User: An isoleucine sits on a helix in the site I want to cover, on a leucine-rich repeat (LRR) protein from Rhizobium.

The target sequence: MTSIVSSYSFTQIRSLSTAAVAAWTTEDVATLSTKQISVLSSAQITALDTEDVEVLSSQQLSAISQGAVSGLTLDQLAVLTTSAIESLTSLQIAAITTKQISALTTAQAEALTSSQVGVLSSLQIAALSPADVATCIA

The starting minibinder: SREAYEKLFDKLLSAYRSLREAGFSQEEILDVVADIFKEALAEAKENGESVRSYFGALASVIYIMKKDAQ

The two are predicted to dock like this:
Amino acid sequence: MTSIVSSYSFTQIRSLSTAAVAAWTTEDVATLSTKQISVLSSAQITALDTEDVEVLSSQQLSAISQGAVSGLTLDQLAVLTTSAIESLTSLQIAAITTKQISALTTAQAEALTSSQVGVLSSLQIAALSPADVATCIA
Amino acid sequence: SREAYEKLFDKLLSAYRSLREAGFSQEEILDVVADIFKEALAEAKENGESVRSYFGALASVIYIMKKDAQ
Repeated sequence: MTSIVSSYSFTQIRSLSTAAVAAWTTEDVATLSTKQISVLSSAQITALDTEDVEVLSSQQLSAISQGAVSGLTLDQLAVLTTSAIESLTSLQIAAITTKQISALTTAQAEALTSSQVGVLSSLQIAALSPADVATCIA
Repeated sequence: SREAYEKLFDKLLSAYRSLREAGFSQEEILDVVADIFKEALAEAKENGESVRSYFGALASVIYIMKKDAQ
């Protein structure tokens, strides 16, 4: 049985409360088109369960608008595969906060492509550090 | 590898210390450090080399820069 959310227009998607988005199942999230993903606000992105973020395809992840990508929580970022990290667009990478960058695992940071690293600001570069090394030094 | 770590670490640290001695701000120096790192990382990835040591070298130099700024 196909999820009802696949039938929502992008206007309907934008109007959903964060509580409604938080109630989405992984089946609901898996059926969302890239267009539907692209109209989600940062608050709606924040409301996604980590399990829902984990099932997003590379195409769905790359469709998150640059204005909404800062809504990804640190827990949501932590569940992204290295392939998911590689799929992020240059516009999304440029919009990721230094707090979000510092939360990447070593494997995730190493997965960043040359093009992705090339668009990082110097402050974002400074936030790239192996968490294990920083912890040991501190 | 240890050699890759030491090579990049020495390059980054040398750039940092030279620019600090010349009176550049931490922000200006960070731009240079970031550019050196980006170039090294891009070359390593293009050649299929492991980049783990490069992130370690960056982290070590950033740590030193932060300690100096306290």

How does the binder meet that isoleucine?

Advisor: Every structure and binding outcome discussed here is computed, and none is measured. The isoleucine is target I125, surrounded by A34, F37 and K38 from binder helix 2 and L58 from helix 3. Nearby, binder K38 and K45 hydrogen bond to the target backbone, and R52 forms a salt bridge with target E110. Residues numbered above 100 are the target's, and all mutations are in the binder.

User: What happens with K38->M, A42->Q, V51->H and I62->F?

Advisor: This mutant underperforms the starting design, our first parent, by a wide margin in silico. In the parent, K38 lies against target I125 and hydrogen bonds to the backbone of G118 and L120. Methionine has similar reach but no amino group to make those bonds. That is a plausible cost, though the mutant has no reliable pose and the other mutations may contribute.

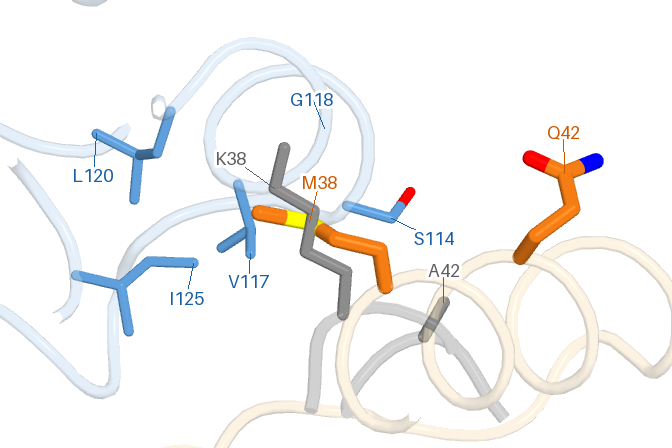
K38->M and A42->Q near target S114, G118, L120 and I125, with old side chains gray, new ones orange and target residues blue. Dashes in these pictures mark polar contacts in a single prediction; the description keeps to bonds found in a majority of the models.

User: And D31->T, K45->Y and L58->Q?

Advisor: Binding is predicted to be much weaker, with no trustworthy placement of the binder. The parent's D31 hydrogen bonds to target S122, K45 bonds to the backbone of E110 and L112, and L58 covers I125 and L128. Tyrosine probably cannot reproduce the lysine's bonds, while glutamine brings a polar amide to a greasy patch.

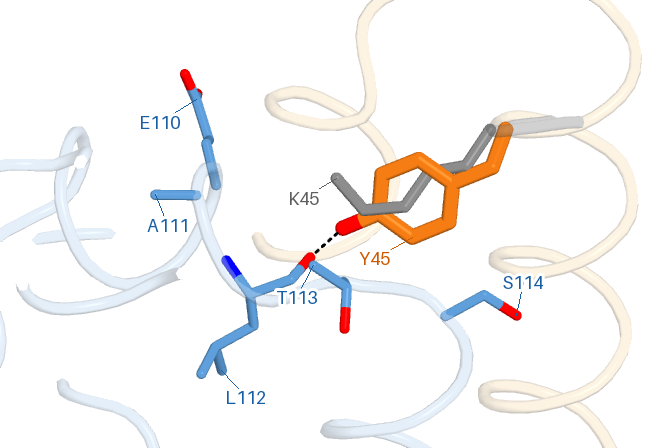
K45->Y beside target E110, L112 and T113.

User: What about A34->V, F55->H and I62->M?

Advisor: Together they are predicted to be very harmful. Binder A34 fits against target S122 and I125, F55 spans A109, E110 and L128, and I62 touches A126. The new contacts are uncertain, but valine may crowd a tight spot, and histidine offers less nonpolar surface than phenylalanine.

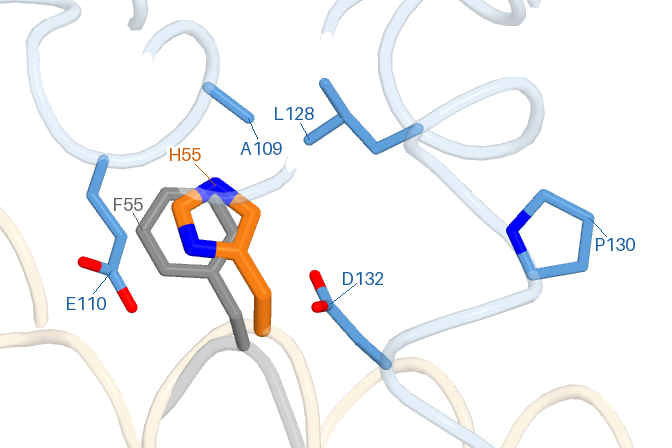
F55->H with target A109, E110 and L128.

User: How do L41->M, F55->Y and L58->Y fare?

Advisor: They greatly underperform the parent in silico, and no convincing complex emerges. Binder L41 normally rests on target V117, while F55 and L58 share L128. Tyrosines there add bulk and hydroxyl groups that need partners, which this hydrophobic surface may not supply.

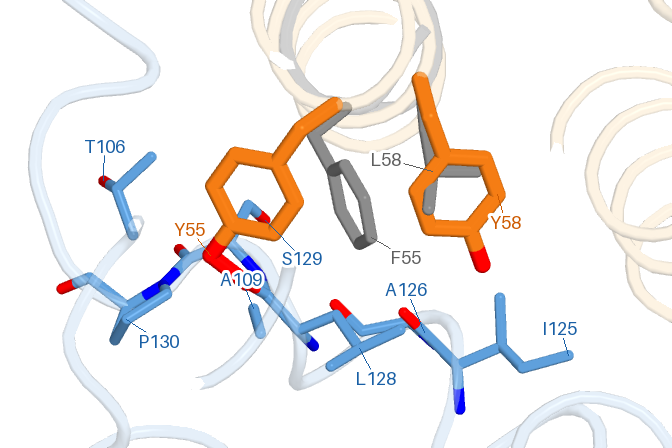
F55->Y and L58->Y around target A109, I125 and L128.

User: What do E46->S, A59->D and K66->V do?

Advisor: This mutant is predicted to bind more tightly, and it becomes the parent. On helix 3, A59 only grazes target S129 and P130, whereas D59 sits against both and hydrogen bonds to S129. A short carboxylate suits a loop that offers a hydrogen bond donor. V66 reaches target C136, where the lysine has no lasting contact, and position 46 stays off the interface. Binder I62 also gains S129 and A69 gains C136, while Y63 loses I137. The new bond is an attractive explanation, but the mutations arrive together.

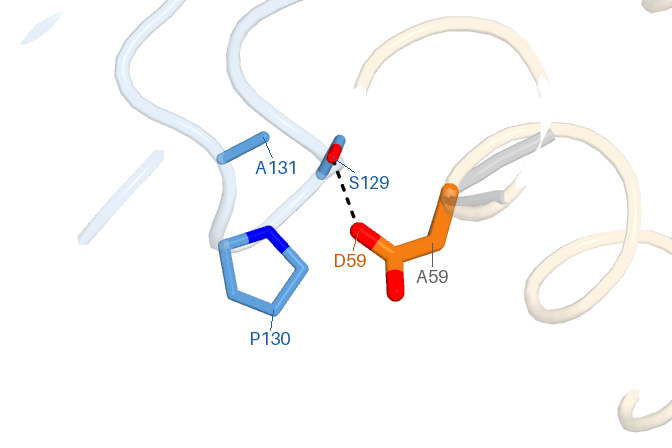
A59->D by target S129, P130 and A131, with the old binder laid onto the new pose.

User: From that parent, what about L30->M, K38->H, V51->R and I62->V?

Advisor: The set is predicted to be strongly harmful and leaves the binding mode unresolved. Histidine is shorter and stiffer than lysine, so it may miss the backbone of target G118 and L120. The other mutations alter residues that meet target L123, E110 and A126, so the cause stays open.

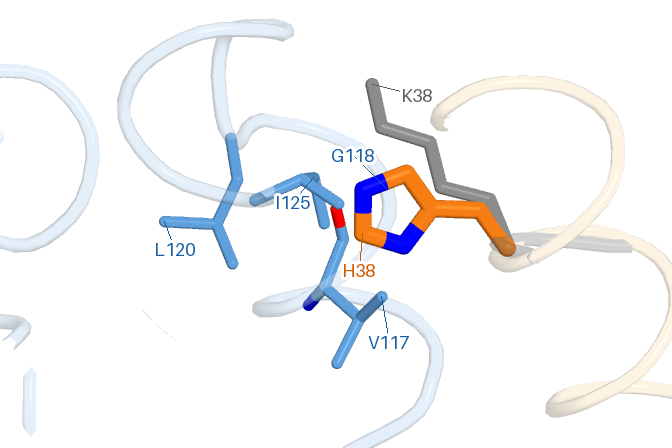
K38->H near target G118, L120 and I125, with the mutant laid onto the parent's pose.

User: And L41->S, K45->M and V66->Y?

Advisor: In silico, this mutant underperforms badly. Small, polar S41 loses target V117. M45 lies along T113 and S114 but gives up the backbone bonds to E110 and L112, and binder V51 loses E110 too. Y66 meets T135 in place of C136. The new contacts apparently do not repay the loosened hold of helix 2.

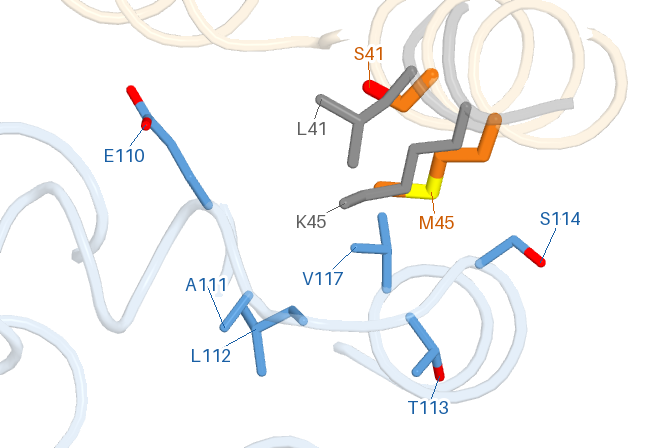
K45->M and L41->S with target E110, L112, T113, S114 and V117.

User: What comes of E27->D, A34->S and D59->S?

Advisor: The mutant is predicted to bind more weakly. S59 still touches target S129 but loses the hydrogen bond and the P130 contact. The shorter D27 no longer reaches I137, and binder A69 leaves C136. S34 keeps alanine's contacts with S122 and I125, so the visible losses lie elsewhere.

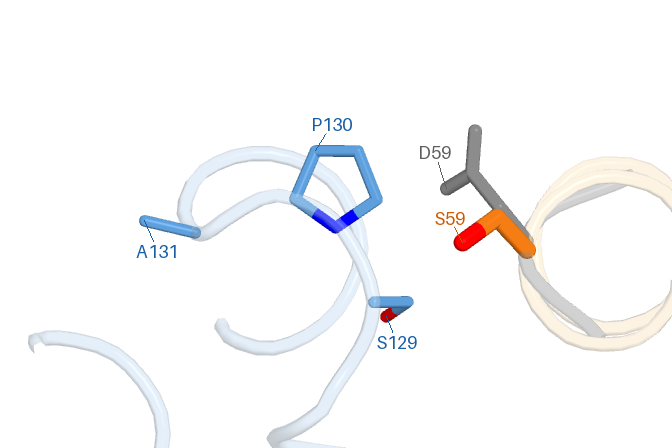
D59->S beside target S129, P130 and A131.

User: Suppose the mutations are A34->T, K38->Y, F55->Y and D59->V.

Advisor: Predicted binding is far weaker, and the pose cannot be trusted. Valine cannot make D59's side-chain bond to target S129, and tyrosine is a poor geometric substitute for K38 at G118 and L120. Both polar attachments may go at once, while larger side chains arrive near I125 and L128.

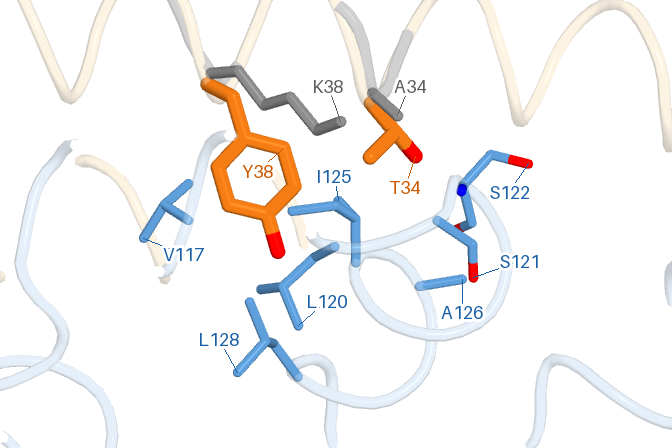
K38->Y and A34->T near target L120, S122 and I125, with the mutant laid onto the parent's pose.

User: What about K38->R, K45->M, R52->M and I62->V?

Advisor: These are predicted to be very harmful. R38 touches target V117, G118 and I125 and keeps the backbone bond to L120, but loses the one to G118, so keeping the charge does not preserve the geometry here. M45 again trades backbone bonds for contact with T113 and S114, and M52 stays against E110. The smaller V62 keeps S129 but drops A126 and V133, while V66 picks up T135.

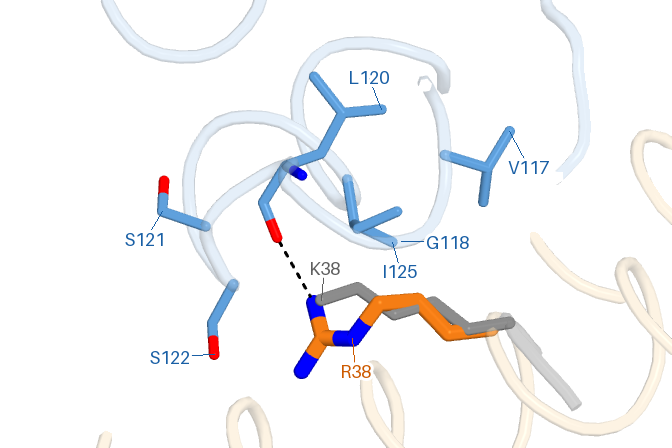
K38->R with target V117, G118, L120 and I125.

User: How does the mutant with F37->H, D59->N and V66->R do?

Advisor: It underperforms severely in silico, with no dependable pose. Polar side chains replace the nonpolar ones on target I125 and C136. Asparagine could in principle still bond to S129, so this result alone does not show that binder position 59 needs a charge.

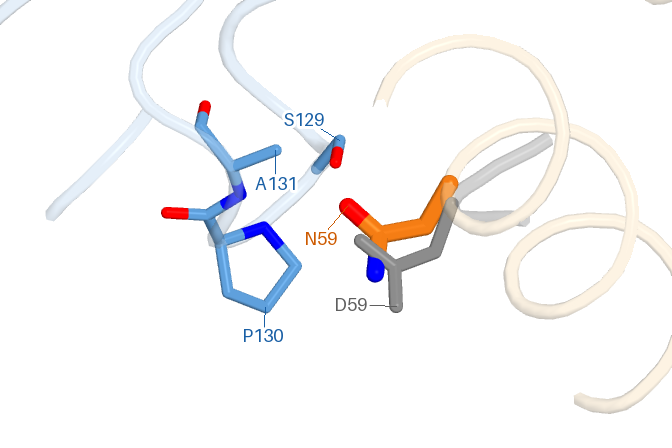
D59->N by target S129, P130 and A131, with the mutant laid onto the parent's pose.

User: And R52->M, D59->I and M65->L?

Advisor: Much weaker binding is predicted. In the parent, R52 leans on target E110, M65 touches C136 and D59 bonds to S129. An isoleucine side chain cannot accept that bond, which may matter, but the modelled complex is too uncertain to tell.

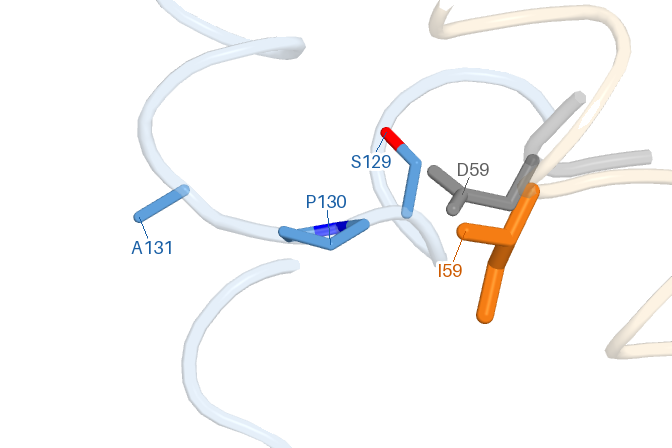
D59->I beside target S129, P130 and A131.

User: What is the effect of E27->I, F37->L and K38->L?

Advisor: The combination is predicted to be highly harmful, and the binder finds no clear position. Its E27 normally touches target I137, while F37 and K38 flank I125. Leucines keep that neighbourhood greasy but supply neither the broad ring nor the amino group, suggesting that hydrophobicity alone is insufficient.

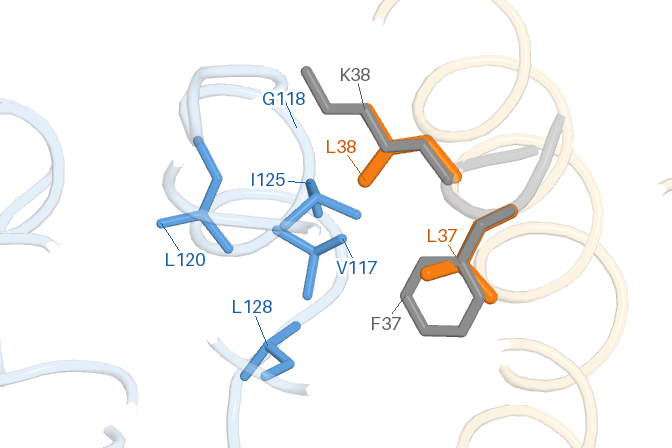
K38->L and F37->L near target G118, L120 and I125, with the mutant laid onto the parent's pose.

User: What about L30->E, D59->N and A69->V?

Advisor: This mutant falls far short of the parent in silico and lacks a credible pose. Binder L30 normally covers target S122, L123 and A126, a largely nonpolar patch where burying glutamate is likely to be costly. The mutations facing S129 and C136 could contribute too.

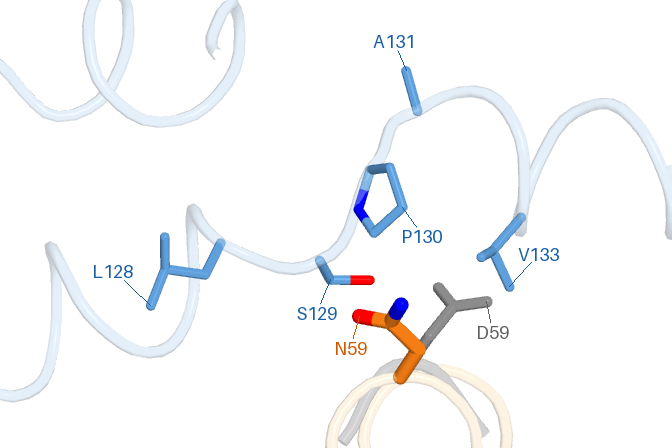
D59->N with target L128, S129, P130 and V133.

User: And L30->P, F55->Y, D59->G and M65->K?

Advisor: They are predicted to weaken binding greatly. Proline and glycine both tend to destabilize helices, and here they replace the leucine on target L123 and the aspartate bonded to S129. The binder's fold may suffer along with its interface, though there is no firm pose to check.

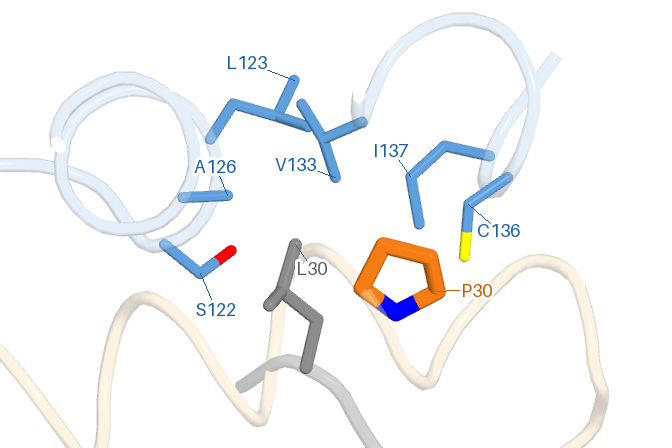
L30->P near target S122, L123 and A126, with the mutant laid onto the parent's pose.

User: How about D31->N, F37->M, F55->L and I62->E?

Advisor: The mutant underperforms heavily in silico. N31 keeps the bond to target S122, and M37 stays on I125. L55 holds L128 but loses A109 and E110. E62 bonds to S129 while placing a charge against nonpolar A126 and V133. Binder R52 and L58 even gain T106 and S129, respectively. The contacts alone explain the large drop poorly, but the missing ring and a partly buried charge are candidates.

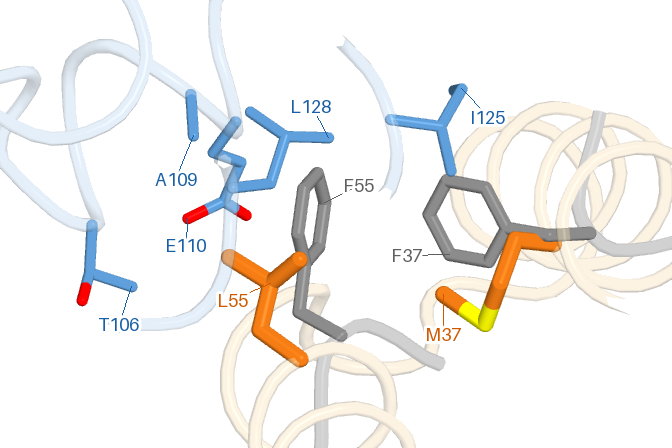
F55->L and F37->M with target A109, E110, I125 and L128.

User: What happens with E27->M, L41->V, R52->S and Y63->E?

Advisor: This mutant outperforms the parent in silico and takes its place. Position 27 moves from target I137 to L123, a natural partner for methionine's flexible, nonpolar chain. V41 keeps V117. S52 only brushes E110, where arginine lies against it, and position 63 remains at the fringe of A131. Binder F37 and L58 both gain contact with L128, so closer central packing may be the benefit, though no single mutation can be credited.

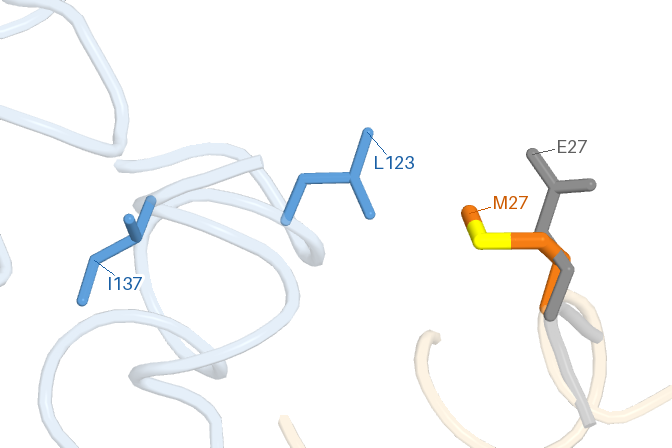
E27->M with target L123 and I137.

User: From that parent, what do L30->Y, K38->Q and L58->I do?

Advisor: They are predicted to be very harmful, leaving no well-defined complex. Glutamine is shorter than lysine and neutral, so it may not bridge the backbone of target G118 and L120. Tyrosine adds bulk by L123, and isoleucine changes the shape presented to I125 and L128.

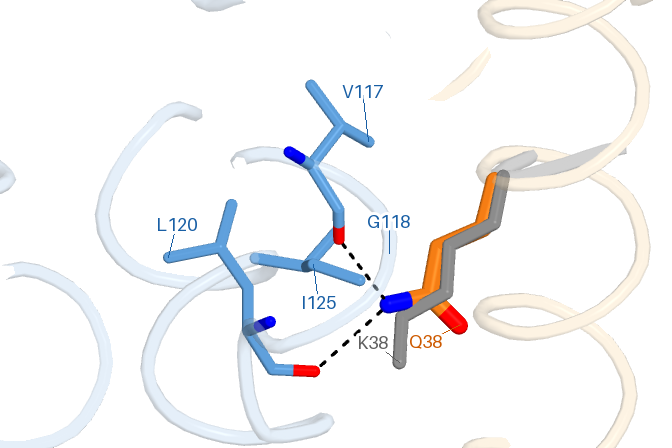
K38->Q beside target V117, G118, L120 and I125.

User: And A42->G, S52->Y, L58->I and I62->V?

Advisor: This mutant is predicted to bind far more weakly. I58 keeps target I125 but loses L128, while binder V51 loses E110 and D59 loses P130. V62 retains A126 and S129, and G42, like alanine, only skims S114, though it may loosen the helix. Y52 settles on T106 and E110, and V66 gains A131, but these peripheral additions seem not to offset the losses.

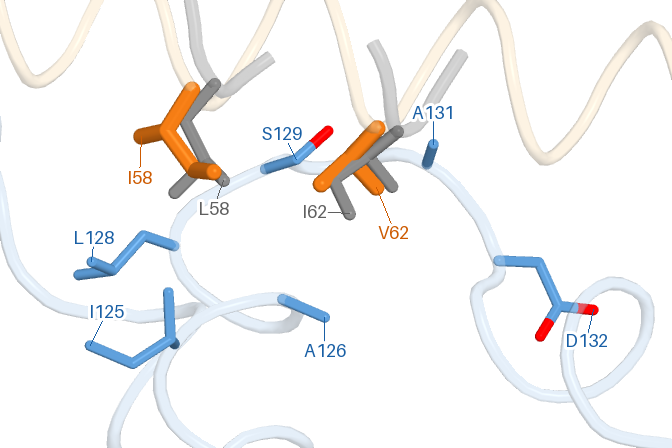
I62->V and L58->I with target I125, A126, L128 and S129.

User: Which design is best overall?

Advisor: It is the parent carrying E46->S, A59->D and K66->V together with E27->M, L41->V, R52->S and Y63->E. It far outperforms the starting design in silico, and its interface is predicted with confidence.

Its sequence: SREAYEKLFDKLLSAYRSLREAGFSQMEILDVVADIFKEAVAEAKSNGESVSSYFGALDSVIEIMVKDAQ

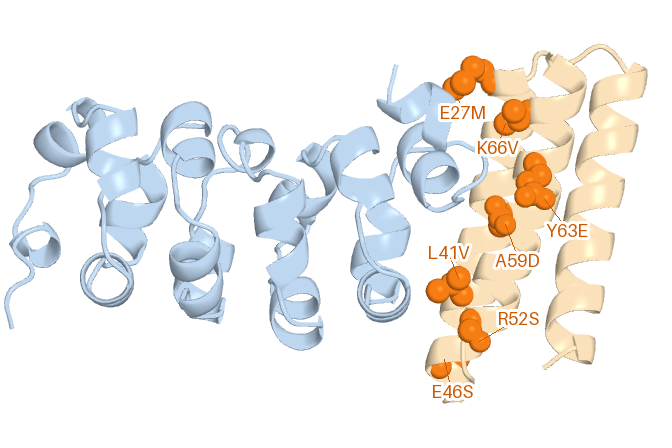
The whole final complex, with the target pale blue, the binder pale orange and side chains that differ from the start as orange spheres.

User: What does this target want from a binder?

Advisor: The predictions favor a closely fitted nonpolar centre with well-placed hydrogen bonds around it. Every mutant changes several residues, so the preference at each position is an inference.

In the centre, they favor phenylalanine at binder positions 37 and 55 and leucine at 58, together covering target I125 and L128, with a small alanine at 34. Binder L30, M27 and I62 extend that surface over target L123 and A126. Either leucine or valine at 41 serves target V117.

Around the centre, they favor lysines at binder positions 38 and 45, whose long chains deliver amino groups to the target backbone at G118 and L120 and at E110 and L112. Aspartates at 31 and 59 pair with target S122 and S129. The starting salt bridge from R52 appears dispensable, since the best design has serine there.

The predictions disfavor every mutant that replaces K38, K45, F55, L58, D59 or I62, even with a close relative. They also argue against polar or charged groups on the hydrophobic patch, proline or glycine within the binding helices, and contacts at the rim gained at the expense of the centre.